# Changing a minibinder against a Cro/Cl family transcriptional regulator

The target is a Cro/Cl family transcriptional regulator from Enterobacterales, possibly a single domain of it.

Target sequence: MTRLTLHQYVALHGQEKTAKALGVYQSAICKALKTARQITVTVYPDGEVKAEEIKPFPNQRHQANFAA

Starting binder: SFYEALAEIAIEKGMNKFLRDVDQGKYDKEDFTEEVVGQDEFLVMLALGYAMDYVNENTNLSLSERMEVSELATEVAKLRIKSFRKSLKKRLQ

In silico complex, binder last:
């Protein structure tokens, strides 16, 4: 089982192969590349490929700004 | 070297293929705002993705060889980015 960022996967396998592996059109790959979306692509030993996006919850910027 | 020549060809073929896909209506042109088209990182990645499609369709490289070609192709795309952006903008007008 191998995990890559979407950018890394595209850099190795190309745009069309990435779209086919994830079951989307190339335009969806293009949209994902233009944003700061945190997409991880997982390649399983049987060749299946899945993608997951990490989104903040809650959607807030509360870092250490409450630290004294 | 062979990988440098391949990277040059792959970027040329990839950029031209993307522009043909735009001409063929595979993309919503509204997705290419001035802000988006002005981002070098985005255009470089787009060109690289298409270039590596060419590499995968026309060669049988190992993973390490693909990584090397990908790094070289990234630099080629950066050198050609202004011409690529201009060609894209012409289609989006």
């Amino acid at each position: 089982m191998t995990r890559l960022t979407l950018h890394q996967y595209v850099a190795l396998h190309g745009q069309e192969k990435t779209a086919k592996a994830l079951g989307v059109y190339q335009s969806a790959i293009c949209k994902a590349l233009k944003t700061a979306r945190q997409i991880t692509v997982t390649v399983y030993p049987d060749g299946e490929v899945k993608a997951e996006e990490i989104k903040p919850f809650p959607n807030q910027r509360h870092q250490a700004n409450f630290a004294a | 070297s062979f990988y440098e020549a391949l990277a040059e060809i792959a970027i040329e073929k990839g950029m031209n293929k993307f522009l043909r896909d735009v001409d063929q209506g595979k993309y919503d042109k509204e997705d290419f705002t001035e802000e988006v088209v002005g981002q070098d990182e985005f255009l470089v990645m787009l060109a690289l993705g298409y270039a590596m499609d060419y590499v995968n369709e026309n060669t049988n490289l190992s993973l390490s060889e693909r990584m090397e070609v990908s790094e070289l192709a990234t630099e080629v795309a950066k050198l050609r980015i202004k011409s690529f952006r201009k060609s894209l903008k012409k289609r989006l007008q």

Every structure and outcome here is a model's prediction rather than an experimental result.

## Met45→Arg, Leu46→Met, Met52→Arg, Leu63→Phe

Binder Met45 rests against target His7 and Val10, and Leu63 against target Leu12. Leu46 grazes target Gln15 and Cys30, while Met52 skims the target from Val10 to Gly14.

These changes are predicted to weaken binding greatly. The model cannot place the binder reliably, perhaps because the arginines bring charge onto a largely nonpolar patch. The starting binder remains the working design.

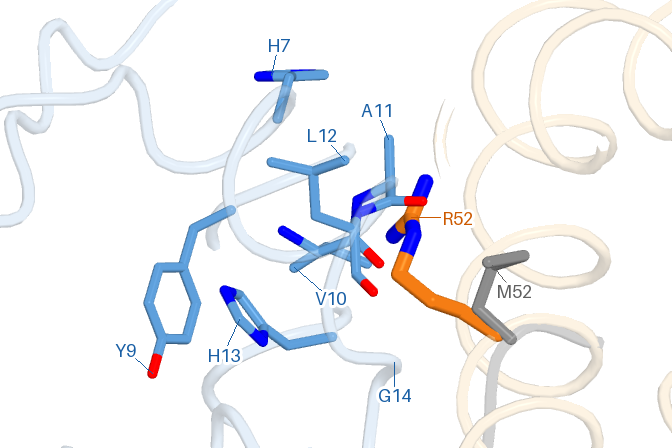
Met52→Arg overlaid on the earlier pose near target Val10 to Gly14, with the old side chain gray, the new one orange and target residues blue. Throughout, dashed lines are the polar contacts of just the one model drawn; the discussion ignores those that don't recur across predictions.

## Val36→Tyr, Gly49→Thr, Met52→Trp, Asp53→Leu

Val36 contacts target Lys34, and Met52 lies lightly on the target. Gly49 hydrogen-bonds backbone to backbone with target Gln15, while Asp53 bonds to the target backbone at Gln15 and Glu16.

Computed binding drops sharply, and no dependable pose emerges. Leucine cannot make aspartate's side-chain hydrogen bonds, and the larger residues may crowd the interface.

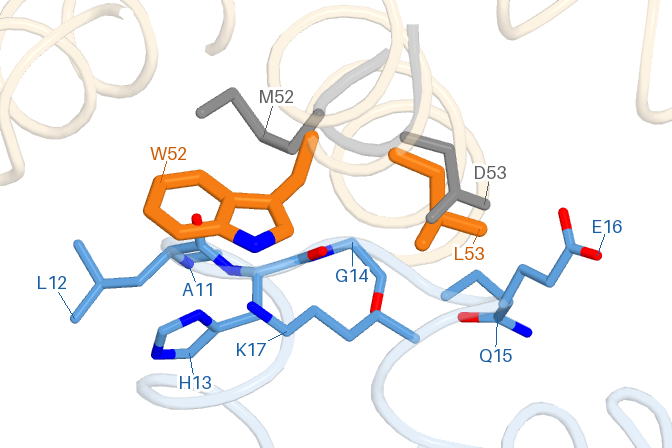
Asp53→Leu and Met52→Trp overlaid on the earlier pose, beside target Ala11 to Lys17.

## Tyr27→Arg, Phe32→His, Phe42→Trp, Ser70→Asn

Tyr27, Phe32 and Phe42 surround target Cys30, with Phe42 also reaching target Leu33 and Lys34. Ser70 hydrogen-bonds to the backbone of target Ala11.

The set is predicted to impair binding and leaves the pose uncertain. Disturbing the aromatic cluster is a plausible cause, though no single change can be blamed.

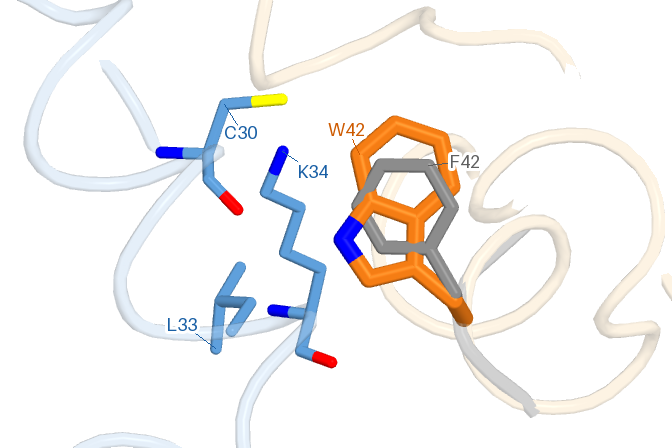
Phe42→Trp overlaid on the earlier pose, near target Cys30, Leu33 and Lys34.

## Arg66→Leu, Met67→Glu

In the binder's fourth helix, Arg66 brushes target Leu12 and His13, and Met67 leans on Leu12.

Computed binding rises substantially, making this the working design. Leu66 only grazes target Leu12, and Glu67 keeps the contact methionine had. The gains appear elsewhere: Tyr27 hydrogen-bonds to target Gln15, and Met45 reaches target Ala11 and Leu33. The pair may let the binder seat better, but the local contacts do not explain how.

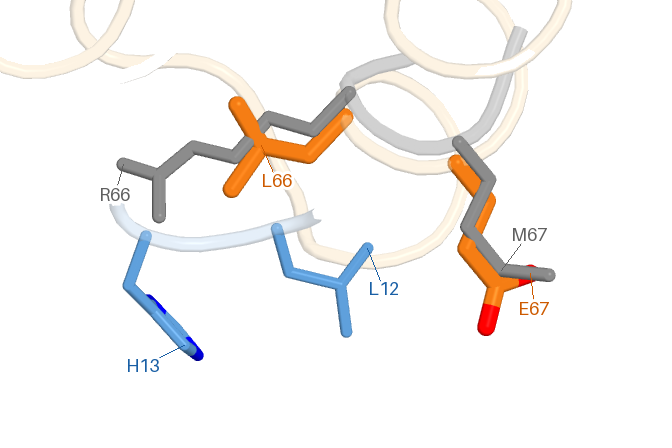
Met67→Glu and Arg66→Leu beside target Leu12 and His13.

## Asp31→Asn, Phe42→His, Leu48→Ile, Leu63→Ile

Asp31 forms a salt bridge with target Lys34, which Phe42 also touches. Leu48 covers target Ala11, and Leu63 meets target Leu12.

Together, the changes are predicted to destabilize the complex severely. The binder adopts a different pose, with Asn31 on target Leu12, His42 on Gly14 and Ile48 on Lys34. Losing both a charge pair and a nonpolar ring may unseat the original arrangement.

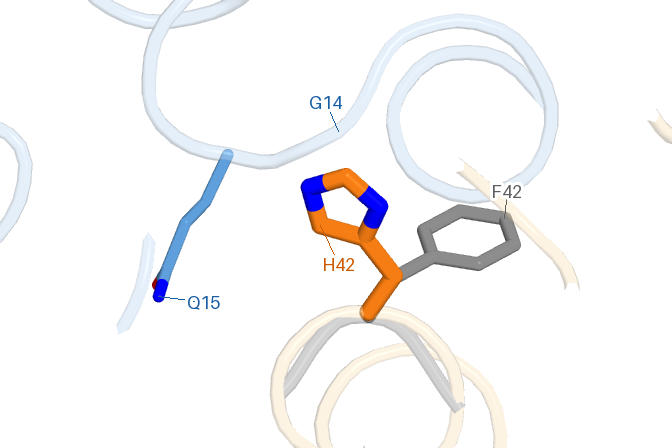
Phe42→His near target Gly14 and Gln15, with the old binder overlaid on the new pose.

## Phe32→Leu, Leu48→Val, Gly49→Ala, Tyr50→Val

Phe32 contacts target Cys30, and Leu48 target Ala11. Gly49 holds the backbone of target Gln15, while Tyr50 lies along that residue and hydrogen-bonds to target Gln26.

Predicted binding is much weaker. Ala49 keeps the backbone bond, but the smaller Leu32, Val48 and Val50 scarcely reach their partners, and Met45 loses target Val10 and Ala11. The interface probably becomes too loosely filled.

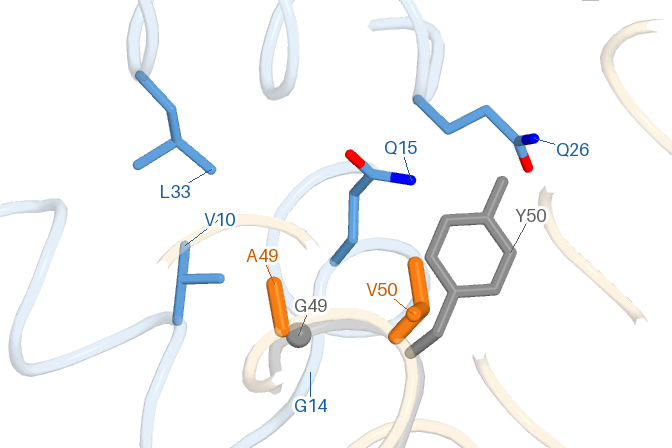
Gly49→Ala and Tyr50→Val near target Val10, Gly14, Gln15, Gln26 and Leu33.

## Lys13→Glu, Glu57→Lys, Lys82→Glu

Binder Glu57 sits close to the like-charged target Glu16. Lys13 and Lys82 have no lasting contact with the target.

This combination is predicted to strengthen binding and becomes the working design. Lys57 now forms a salt bridge with target Glu16. Turning repulsion into attraction is the likeliest explanation, although the other charge reversals are not tested separately.

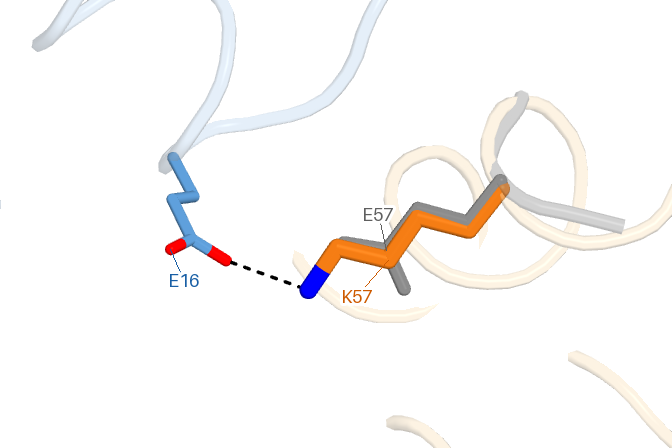
Glu57→Lys beside target Glu16.

## Asp53→Asn, Asn56→Gly, Glu67→Leu

Asp53 hydrogen-bonds to the target backbone from Gln15 to Lys17, and Asn56 to that of Leu12 and His13. Glu67 rests on target Leu12.

Computed binding falls steeply, with no trustworthy pose. Aspartate is well suited to accepting bonds from a run of backbone NH groups, which may outweigh its closeness to target Glu16. Glycine could also loosen the binder's helix.

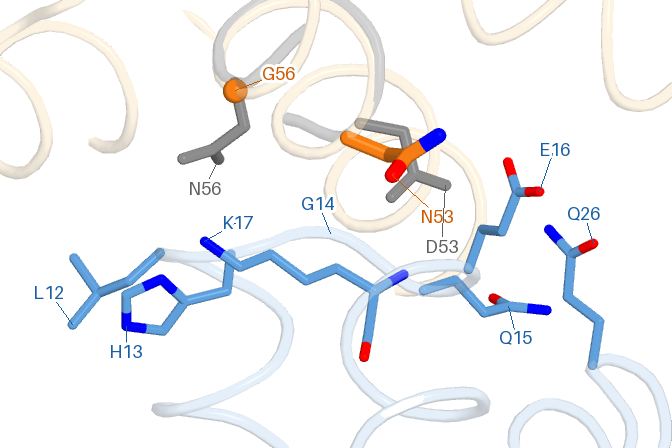
Asp53→Asn and Asn56→Gly overlaid on the earlier pose, along target Leu12 to Lys17.

## Phe42→Trp, Gly49→Ser, Asn56→Phe

Phe42 sits against target Cys30, Leu33 and Lys34, while Gly49 and Asn56 hydrogen-bond to the target backbone.

The changes are predicted to impair binding badly, and the binder's placement is unresolved. Each adds bulk at a close contact, so crowding is a reasonable guess.

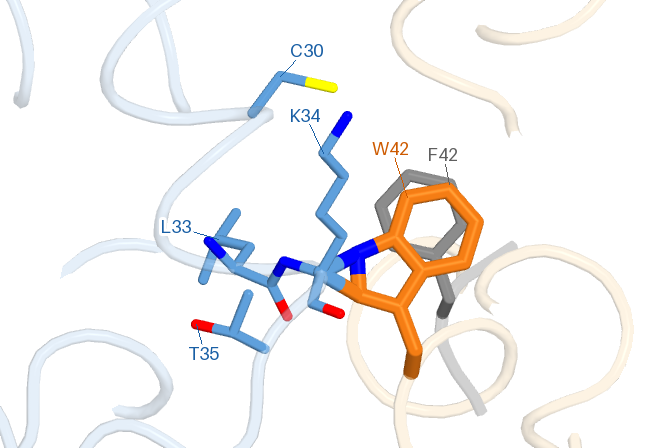
Phe42→Trp near target Cys30, Leu33, Lys34 and Thr35.

## Leu66→Arg, Glu67→Met

Leu66 lightly touches target Leu12, and Glu67 lies against it. These changes restore the starting residues.

Computed binding goes down by a wide margin. Arg66 gains a hydrogen bond to the backbone of target Leu12, yet Tyr27 loses its bond to target Gln15, Met52 its contact with Leu12, and Asp53 its bond to Lys17. This supports Leu66 and Glu67 as a pair, without showing which matters more.

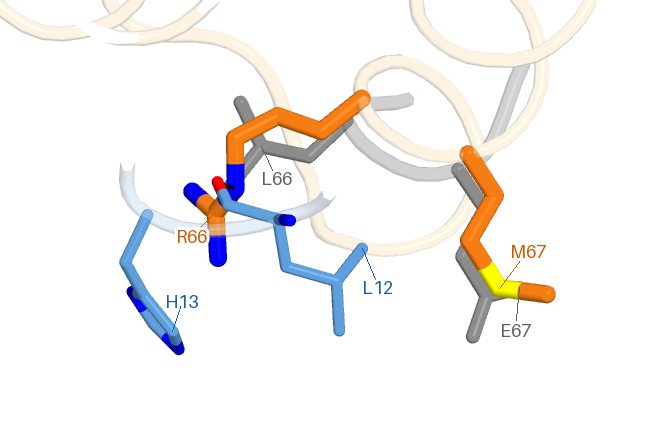
Glu67→Met and Leu66→Arg beside target Leu12 and His13.

## Asp21→Glu, Tyr27→Trp, Leu48→Phe

Asp21 grazes target Gln26, and Leu48 covers target Ala11. Tyr27 lies on target Ser27 and Cys30 and hydrogen-bonds to Gln15.

A large loss of binding is predicted, and the model settles on no reliable pose. Tryptophan lacks tyrosine's hydroxyl, and both new rings may be too big for their sites.

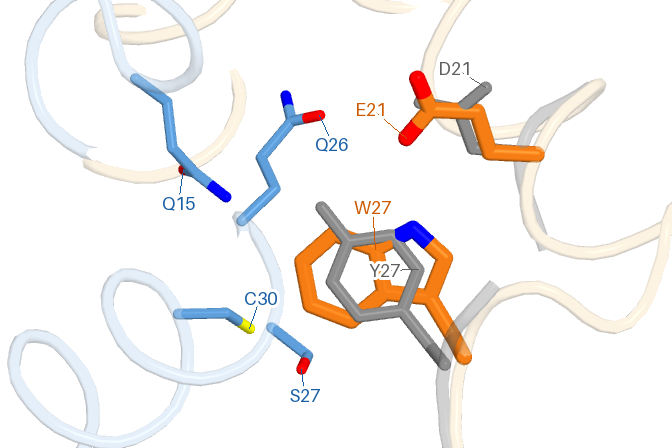
Tyr27→Trp and Asp21→Glu overlaid on the earlier pose, near target Gln15, Gln26, Ser27 and Cys30.

## Asp31→Arg, Phe42→Asn, Met45→Phe, Lys57→Ala

Asp31 pairs with target Lys31 and Lys34, and Lys57 with target Glu16. Phe42 and Met45 share target Leu33, with Met45 also spanning His7, Val10 and Ala11.

The set is predicted to destabilize the complex greatly, leaving its arrangement unclear. Arginine would face positive lysines, alanine cannot form a salt bridge, and asparagine offers little nonpolar surface, so several causes are plausible.

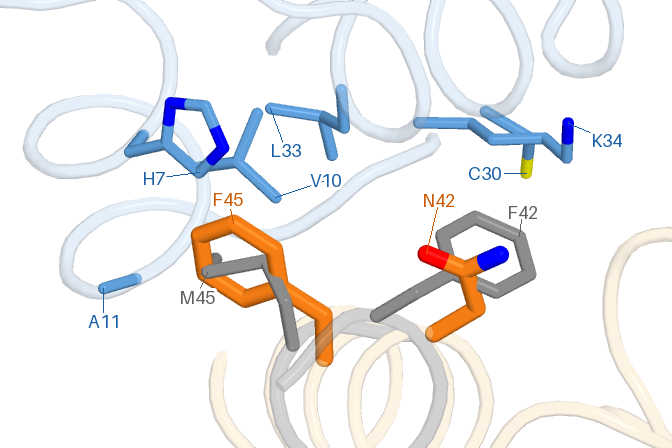
Met45→Phe and Phe42→Asn near target His7, Val10, Ala11, Cys30, Leu33 and Lys34.

## Tyr50→Arg, Asn56→Asp, Lys57→Arg

Tyr50 lies along target Gln15, Asn56 bonds to the backbone of target Leu12 and His13, and Lys57 pairs with target Glu16.

Computed binding goes up, and this becomes the working design. Arg50 keeps the Gln15 contact, while new salt bridges join Asp56 to target Lys17 and Asp28 to target Lys31. These may outweigh the losses, which include Arg57 now only brushing Glu16 and Phe42 leaving target Cys30.

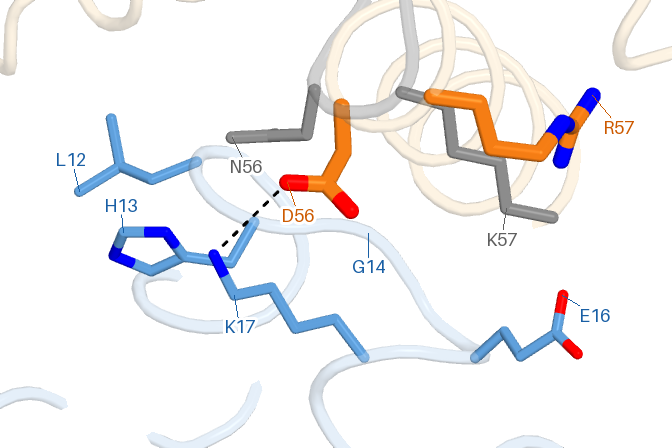
Asn56→Asp and Lys57→Arg near target Leu12, His13, Gly14, Glu16 and Lys17.

## Val36→Ala, Arg57→Lys, Glu68→Arg, Lys90→Arg

Val36 touches target Lys34, and Arg57 is in faint contact with target Glu16. Glu68 and Lys90 have no steady partner on the target.

The changes are predicted to improve binding, and all carry forward in the working design. Ala36 still meets target Lys34, and Lys57 restores the Glu16 salt bridge, which probably contributes to the gain.

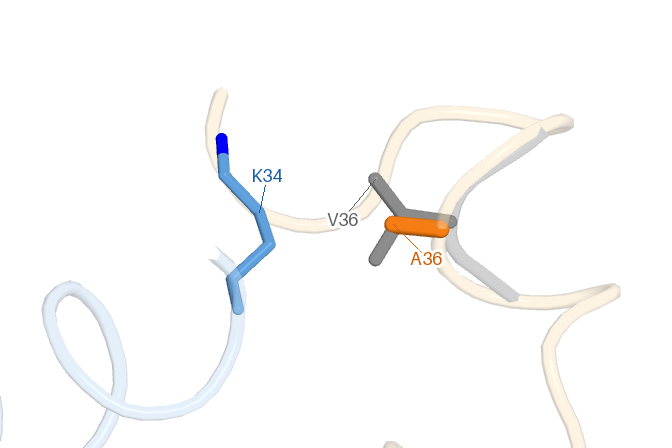
Val36→Ala beside target Lys34.

## Glu41→Asp, Glu75→Ser, Lys89→Arg

None of these binder residues contacts the target consistently.

Computed binding is essentially unchanged, so the working design stays. The replacements also lack steady contacts, which likely explains the indifference.

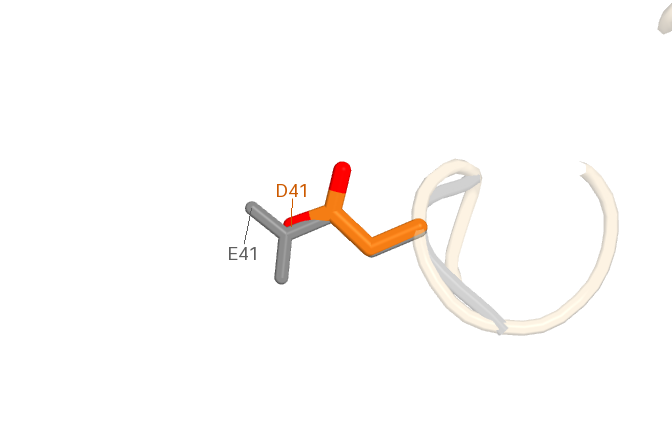
Glu41→Asp, with no target residue close enough to draw.

## Arg50→Ser, Asp56→Thr, Ser70→Tyr

Arg50 now contacts target Gln15, pairs with Glu16 and hydrogen-bonds to Gln26. Asp56 pairs with target Lys17, and Ser70 bonds to the backbone of target Ala11.

This design is predicted to weaken binding considerably. Ser50 loses hold of the target, Tyr70 rests on Ala11 without the hydrogen bond, and contacts with target Leu33 and Lys34 thin out. Thr56 hydrogen-bonds to target His13 and Lys17, but new bonds apparently cannot make up for the lost salt bridges and packing.

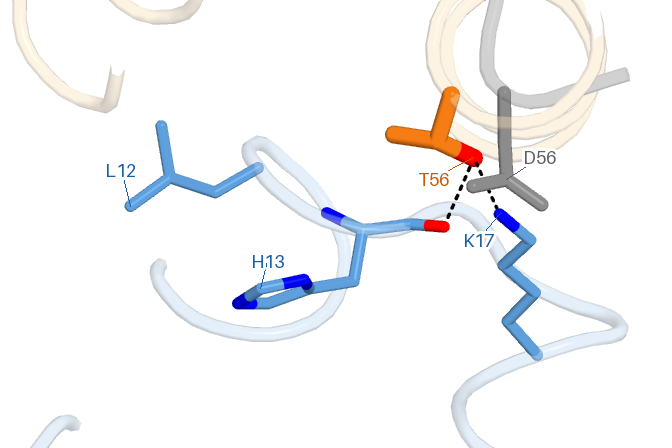
Asp56→Thr near target Leu12, His13 and Lys17.

## The final design and what the target favors

The best design is the one completed by Val36→Ala, Arg57→Lys, Glu68→Arg and Lys90→Arg. It has a confidently modelled interface and far better predicted binding than the start.

Final binder: SFYEALAEIAIEEGMNKFLRDVDQGKYDKEDFTEEAVGQDEFLVMLALGRAMDYVDKNTNLSLSELERVSELATEVAKLRIESFRKSLKRRLQ

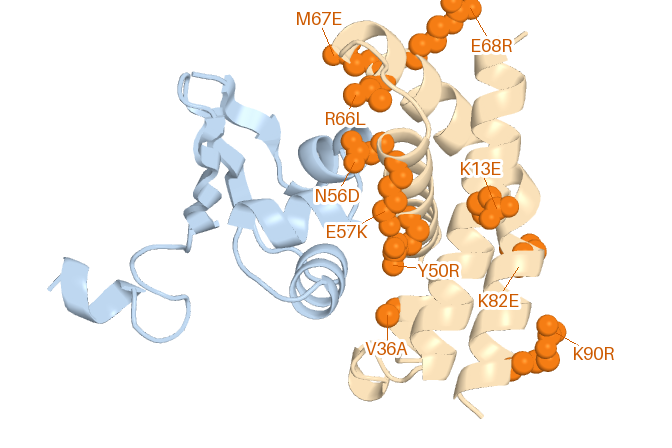
The final complex, with the target pale blue, the binder pale orange and side chains that differ from the start as orange spheres.

The predictions favor a closely fitted nonpolar center. Binder Met45 and Leu48 cover target Val10 and Ala11, while Met52 and Leu63 meet Leu12, with the Leu66 and Glu67 pair alongside. Aromatic Tyr27, Phe32 and Phe42 cover the target helix bearing Cys30 and Leu33. Gly49, Asp53 and Ser70 hydrogen-bond to the target backbone, suggesting a need for minimal bulk at 49 and small polar groups at 53 and 70.

Around this center, the predictions favor complementary charges: Arg50 and Lys57 for target Glu16, Asp56 for target Lys17, and Asp28 and Asp31 for target Lys31 and Lys34. They disfavor designs that enlarge Gly49, replace Phe42 or Asp53, resize Leu48, or put a short side chain at 50. Because the changes come in groups, these are patterns rather than isolated effects of single residues.